A leucine at the end of a helix sits in the middle of this site, flanked by an arginine, an aspartate and the histidines of nearby strands. The target is a UspA domain-containing protein from Rhodobacterales, and the binder is a nanobody. All structures and binding effects here are computed rather than measured, and may be mistaken.

Target sequence: MFDNVLLPIDLNHQASWEKALPMGLKLSGTNGTLHLLGIVHDLGAAAIASYLPDGFEERALQKMKADLDAFIAEKLPAGAKAEAHVGHGHVPEHILSAARDLGADVIVMASHPPDELMTFLVGSHADRVVRHADRPVLVVR

Starting nanobody: DVQLQESGGGLVQAGGSLRLSCAASGSISDAAAMGWWRQAPGKEREFVARILRNGKTSLADSVKGRFTISIDSAENTLALQMNRLKPEDTAVYYCFAYIGLGYWGQGTQVTVSS

The two are predicted to dock like this:
Amino acid sequence: MFDNVLLPIDLNHQASWEKALPMGLKLSGTNGTLHLLGIVHDLGAAAIASYLPDGFEERALQKMKADLDAFIAEKLPAGAKAEAHVGHGHVPEHILSAARDLGADVIVMASHPPDELMTFLVGSHADRVVRHADRPVLVVR
Amino acid sequence: DVQLQESGGGLVQAGGSLRLSCAASGSISDAAAMGWWRQAPGKEREFVARILRNGKTSLADSVKGRFTISIDSAENTLALQMNRLKPEDTAVYYCFAYIGLGYWGQGTQVTVSS
């Protein structure tokens, strides 16, 4: 049993959570907390970012937080201890920093082959988290 | 956006005590985690202490039994009580808070003389 379980999740891609969520809940158990982390993808190119309206990133973070809170209320069992967190930036780096700041005992994440629709939990991101983590990582396939 | 401001650093003799405080511009009741890192000259930043919203605390092995972390909700501050200080505790101490994102203070110098 783990006191703090970090679960990176992409609500737009059910495969990112359909197997990983039950596993995360099992690892956190009755006394642990499941931390769901949504990441607003870094758009990468400065030119694209300069075309976005003012406040776009803040609104995207607010919407993702609301969606994750609703997801917790709808999908997790009553009494489950869970908290939603949202962030912006490069996916593997944000997962590692959230794990550090929240004191995660384990990171539980899905990994998908790149031959489907892209999700932020593609295999290369999982590989980078595993390579750089200083704590257990459970990759769910 | 949250701003964090540390205070309480200074010069102290080995064996002495200091109490660091960290004031937040936003409500710390919304923080999932708060804590302290420190950085000695020429070294990487290292974890010192963390307190979670549920009250659970974690301390680095090097400070267990000597340091205590706490939150004062009424004053909206995080505190680090540092007892039995050693010269190796000399560092800049940074407050952090995780409130949807990670936020850091500017740091406060703690110097422990032998």
């Amino acid at each position: 049993m783990f006191d703090n379980v970090l679960l990176p999740i992409d609500l737009n891609h059910q495969a990112s959570w359909e197997k990983a969520l039950p596993m995360g809940l099992k690892l956190s158990g009755t006394n642990g907390t499941l931390h769901l982390l949504g990441i607003v993808h870094d758009l990468g190119a400065a030119a694209i970012a300069s075309y976005l309206p003012d406040g776009f990133e803040e609104r995207a973070l607010q919407k993702m937080k609301a969606d994750l809170d609703a997801f917790i209320a709808e999908k997790l069992p009553a009494g489950a201890k869970a908290e939603a967190h949202v962030g912006h930036g490069h996916v593997p780096e944000h997962i590692l920093s959230a794990a550090r700041d929240l004191g995660a005992d384990v990171i539980v994440m899905a990994s998908h082959p790149p031959d489907e629709l892209m999700t932020f939990l593609v295999g290369s991101h999982a590989d980078r988290v595993v390579r750089h983590a200083d704590r257990p990582v459970l990759v769910v396939r | 956006d949250v701003q964090l401001q540390e205070s309480g650093g200074g010069l102290v003799q080995a064996g002495g005590s200091l109490r660091l405080s960290c004031a937040a511009s936003g409500s710390i009741s919304d923080a999932a985690a708060m804590g302290w890192w420190r950085q000695a000259p020429g070294k990487e930043r290292e974890f010192v202490a963390r307190i979670l919203r549920n009250g659970k605390t974690s301390l680095a092995d090097s400070v267990k039994g000597r340091f205590t972390i706490s939150i004062d909700s009424a004053e909206n501050t995080l505190a680090l009580q540092m007892n039995r200080l050693k010269p190796e505790d000399t560092a800049v101490y940074y407050c952090f808070a995780y409130i949807g994102l990670g936020y850091w203070g500017q740091g406060t110098q703690v110097t422990v003389s032998s």

Numbering runs sequentially along each chain, not by an antibody scheme. Mutations are always in the binder, and each variant is compared with the template, the best design so far.

Does L101Q, replacing a CDR3 leucine that rests on target Gly87, undermine what the template does well? No, it is predicted to build on it, and becomes the template. The glutamine only grazes target His88 and His94, while binder Tyr98 trades target His85 for His94. A polar side chain may suit this lightly contacted spot.

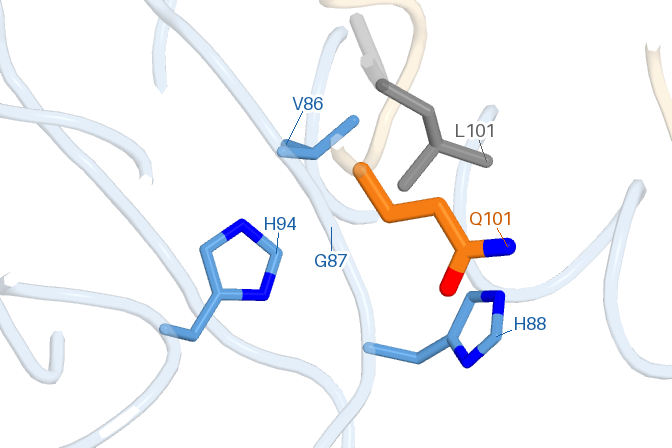
L101Q near target Gly87, His88 and His94, with the old side chain gray, the new one orange and target residues blue. Each close-up shows one of several predicted models, with close polar atoms joined by dashes; the discussion ignores those that don't recur across predictions.

If we make A32Y in CDR1, where alanine brushes target Glu83, His85 and Leu102, do we lose affinity? No, predicted affinity holds, and the template stays. Tyrosine lies against target His85 and hydrogen-bonds to the Val86 backbone, but binder Arg53 loses its salt bridge to target Glu83, perhaps cancelling the gain.

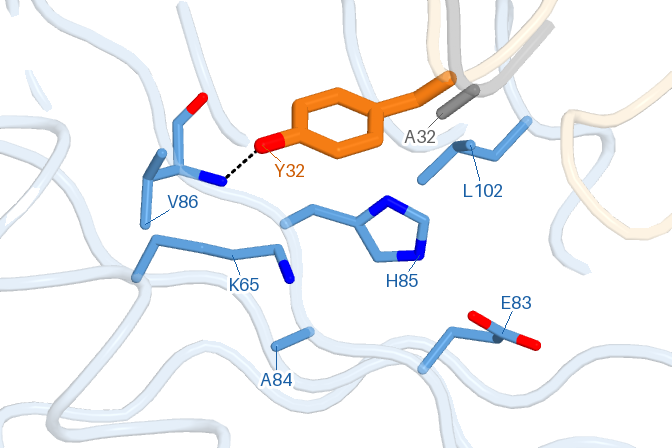
A32Y beside target Glu83, His85 and Val86.

Does A32I, at that same lightly touching alanine, leave the nanobody binding its target better or worse than the template? Far worse, by prediction, with no reliable pose. Since the larger tyrosine fits, the trouble may be isoleucine's branching next to the backbone.

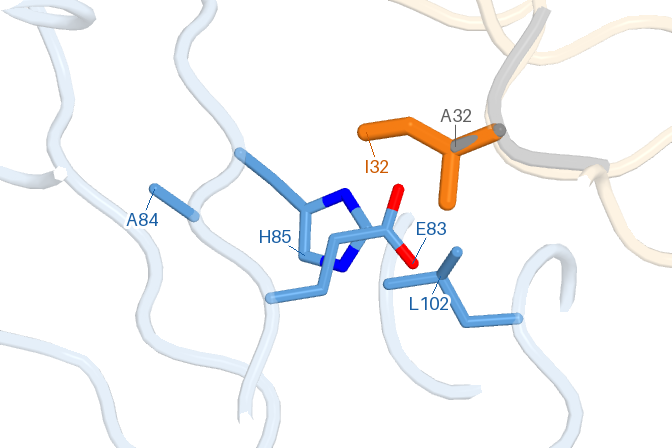
A32I overlaid on the earlier pose, near target His85 and Leu102.

Should A32S+G100S+Q101R go into affinity maturation? Besides Ala32, it replaces CDR3's Gly100 and Gln101, which both skim target His88 and His94. Yes, it is predicted to boost binding, and becomes the template. Binder Ser32 hydrogen-bonds to target His85. Binder Ser100 meets target Leu61 and forms a backbone-to-backbone hydrogen bond with His88, while the new arginine makes little contact. These bonds may outweigh the lost salt bridges to target Glu83 and Asp3, though no single mutation can be credited.

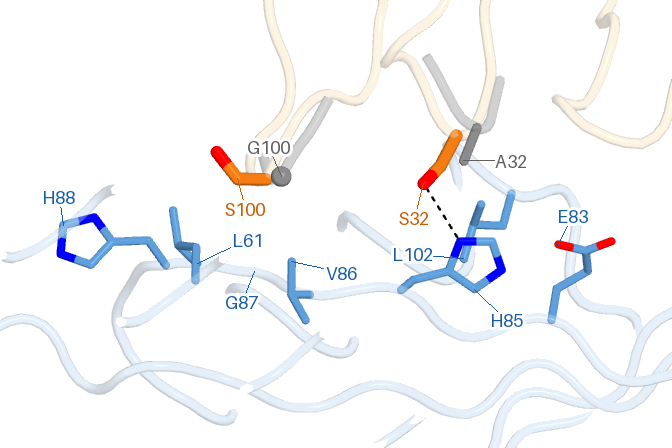
G100S and A32S with target Leu61, His85 and His88.

Is A33V+K56E+Y98H a stronger or weaker binder? In the template, Ala33 contacts target Leu102, Lys56 grazes target Asp3, and Tyr98 hydrogen-bonds to target His94 and lies against Ala98 and Asp101. Much weaker, the prediction says, and no dependable pose emerges. Crowding at the leucine, repulsion from target Asp3 or the shorter ring could each contribute.

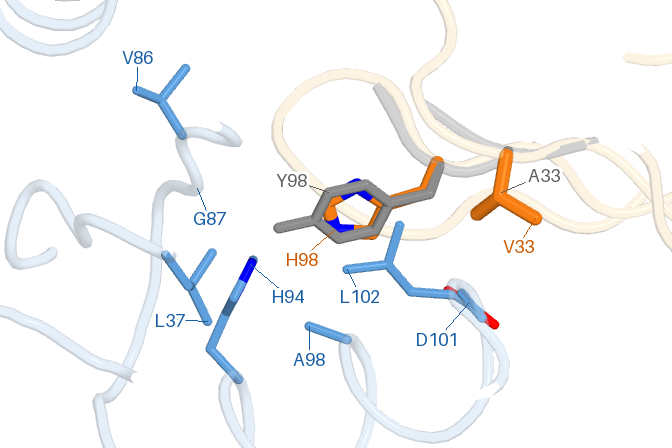
Y98H and A33V overlaid on the earlier pose, near target His94, Asp101 and Leu102.

Does N54Y+F96A+S100I undermine the template? Binder Asn54 brushes target Thr33 and Glu83, Phe96 leans on target Asp101, and Ser100 engages target Leu61 and His88. Yes, predicted binding suffers badly, and the binder cannot be placed with confidence. Removing the phenyl ring or crowding the backbone hydrogen bond are possible causes.

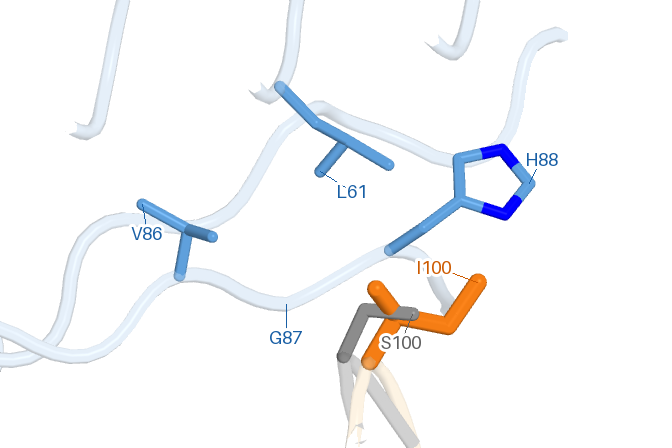
S100I near target Leu61 and His88.

If we make R50Y+Y98L+R101L, do we lose affinity? CDR2's Arg50 hydrogen-bonds to the backbone of target Arg100 and Asp101, binder Tyr98 bonds to target His94, and binder Arg101 hardly touches anything. Yes, predicted affinity falls steeply, leaving no trustworthy pose. Two hydrogen-bonding side chains change at once, which probably matters, but their effects cannot be separated.

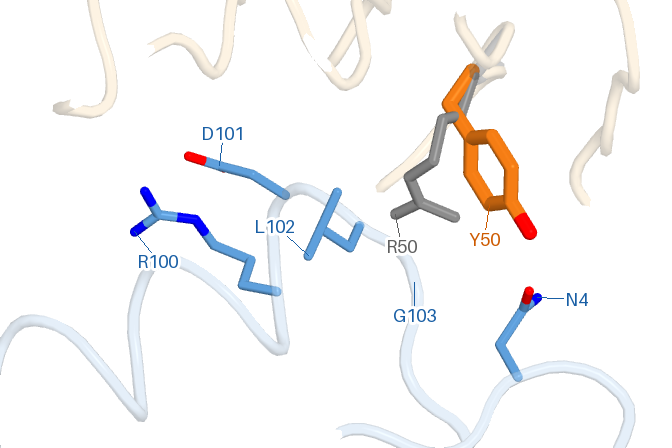
R50Y overlaid on the earlier pose, beside target Arg100, Asp101 and Leu102.

With L52F, which enlarges a CDR2 leucine sitting against target Leu102, does the nanobody hold its target more or less tightly? Neither; binding looks about equal in the model, so the template stays. The ring also reaches target His35 and His85, but binder Arg50 loses its bond to the target Arg100 backbone. The extra packing seems to be offset.

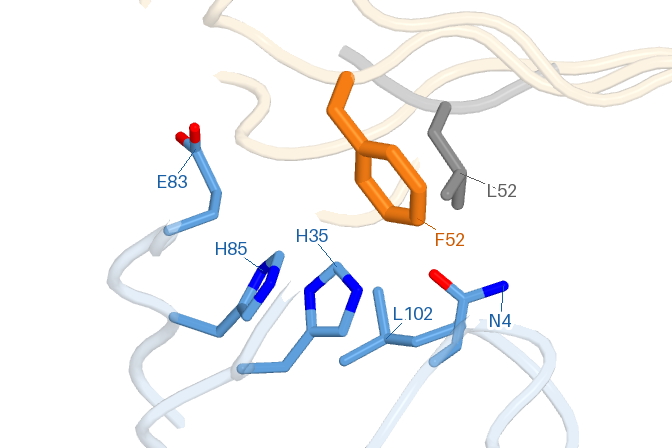
L52F among target His35, His85 and Leu102.

Should G102S, at a CDR3 glycine that just reaches target Asp101, go into affinity maturation? Yes, it is expected to strengthen binding, and is carried forward. The serine hydrogen-bonds to target Arg100 and Asp101. Its hydroxyl can both donate and accept, which likely suits this charged pair.

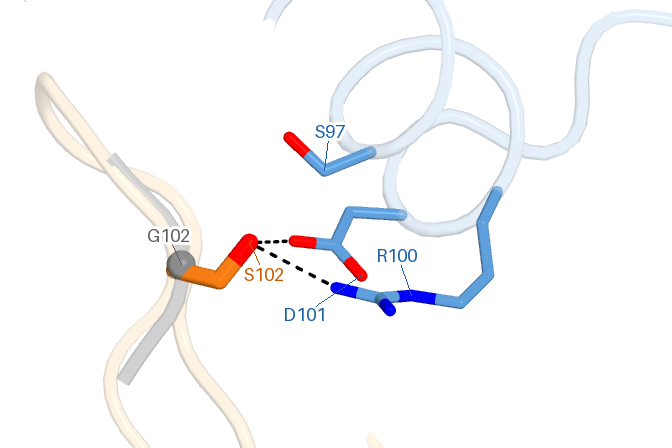
G102S beside target Ser97, Arg100 and Asp101.

Is S32T+L52A+R53S stronger or weaker than the template? Binder Ser32 bonds to target His85 and Leu52 contacts target Leu102, while Arg53 bonds to the target Ala84 backbone, close to the like-charged Lys65. Far weaker in prediction, with no credible pose. Threonine branches as isoleucine does, but the two shortened CDR2 side chains could equally be responsible.

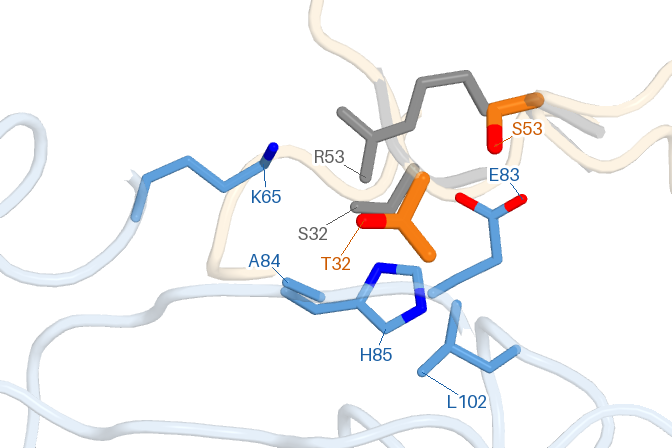
S32T and R53S overlaid on the earlier pose, near target Lys65, Ala84 and His85.

Does R50K undermine the template, whose arginine bonds to the backbone of target Arg100 and Asp101 and rests against Leu102 and Gly103? Yes, severely, according to the model. Lysine keeps only the leucine contact, and binder Ala33 loses its own contact with that leucine. Charge alone seems insufficient: arginine's longer reach and broad guanidinium can probably serve two backbone carbonyls where lysine cannot.

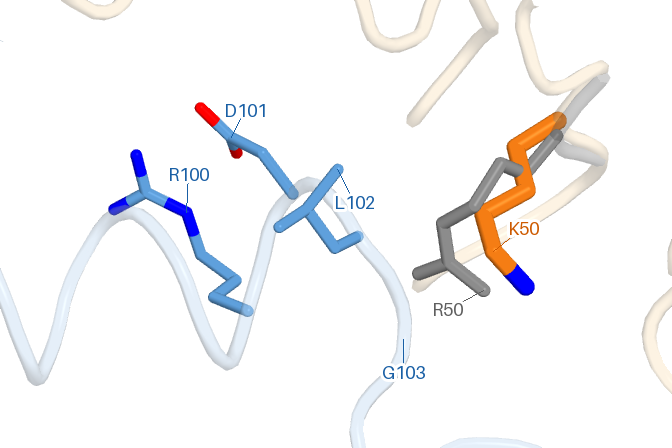
R50K with target Arg100, Asp101, Leu102 and Gly103.

If we make R101T, where arginine only skims target His94, do we lose affinity? No, computed affinity is kept, and the template is unchanged. Threonine likewise just brushes target His88 and His94, suggesting that this position accepts varied polar side chains.

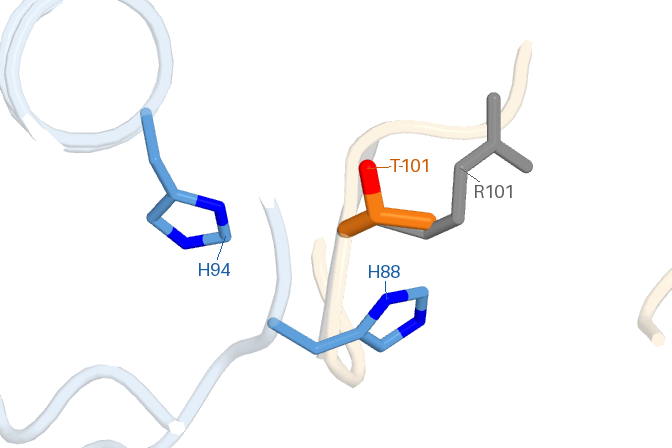
R101T near target His88 and His94.

Does A33K+N54Y+F96N bind the target better or worse than the template? Binder Ala33 touches target Leu102, Asn54 grazes target Thr33 and Glu83, and Phe96 contacts target Asp101. Much worse, as modelled, and no convincing pose is found. A long, charged lysine may not fit beside the leucine, though the other mutations remain suspects.

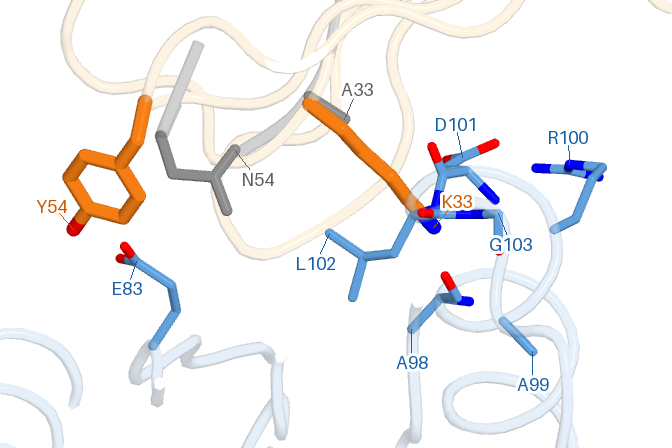
N54Y and A33K overlaid on the earlier pose, near target Glu83, Asp101 and Leu102.

Should S32V, replacing the serine bonded to target His85, go into affinity maturation? No, it is predicted to weaken binding. Valine contacts target His85 and Leu102 but has no hydroxyl to offer. Binder Arg53 also loses its bond to target Ala84, and binder Ser100 leaves target Leu61. Branching at position 32 again looks unwelcome.

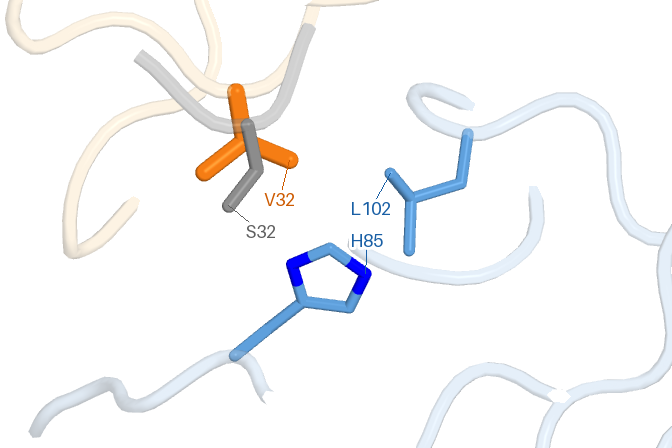
S32V beside target His85 and Leu102.

Is I99L, at a CDR3 isoleucine with no lasting target contact, a stronger or weaker binder? Neither; it is predicted to be about on par, and is not kept. Leucine only grazes target Val86, so the swap probably matters little to the interface.

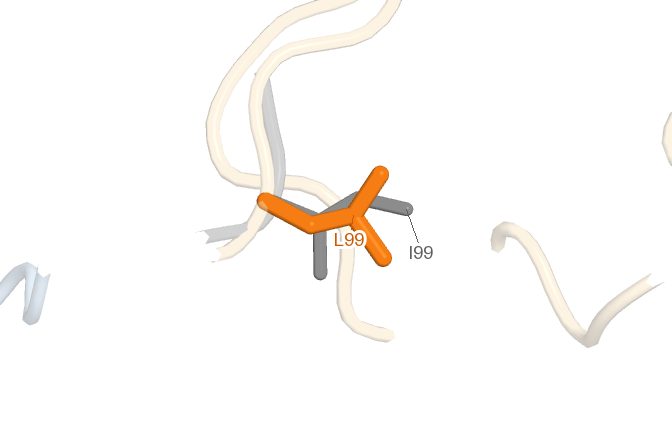
I99L, with no target residue close enough to be drawn.

The best design overall carries A32S+G100S+L101R+G102S. It is predicted to bind far better than the start, with a confidently modelled interface.

Final nanobody: DVQLQESGGGLVQAGGSLRLSCAASGSISDASAMGWWRQAPGKEREFVARILRNGKTSLADSVKGRFTISIDSAENTLALQMNRLKPEDTAVYYCFAYISRSYWGQGTQVTVSS

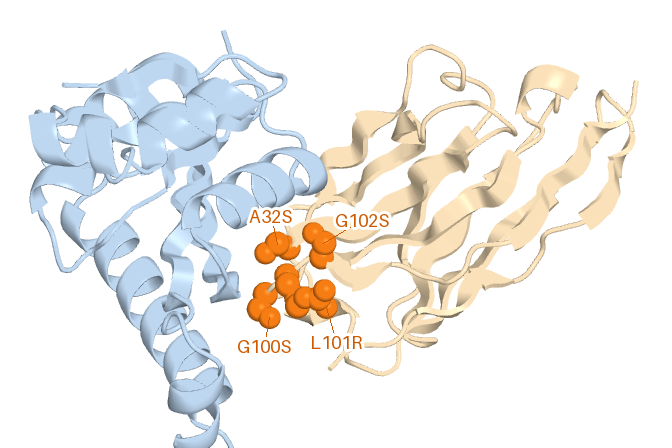
The final complex, with the target pale blue, the binder pale orange and the side chains that differ from the start as orange spheres.

The predictions favor a binder that holds the helix end at target Arg100, Asp101 and Leu102. Binder Arg50 bonds to the backbone there, and a serine at binder position 102 adds hydrogen bonds. Binder Ala33 and Leu52 flank the leucine, while Trp37, Phe96 and Tyr98 lay aromatic rings along the helix, although these rings are never tested singly.

Along the target's strand, the predictions favor small polar side chains: binder Ser32 at target His85, and binder Ser100, whose backbone pairs with target His88. Binder position 101 appears to prefer a polar residue over leucine. The predictions disfavor lysine in place of binder Arg50 and side chains that branch next to the backbone at position 32. Larger rings at positions 32 and 52 are tolerated but bring no predicted gain.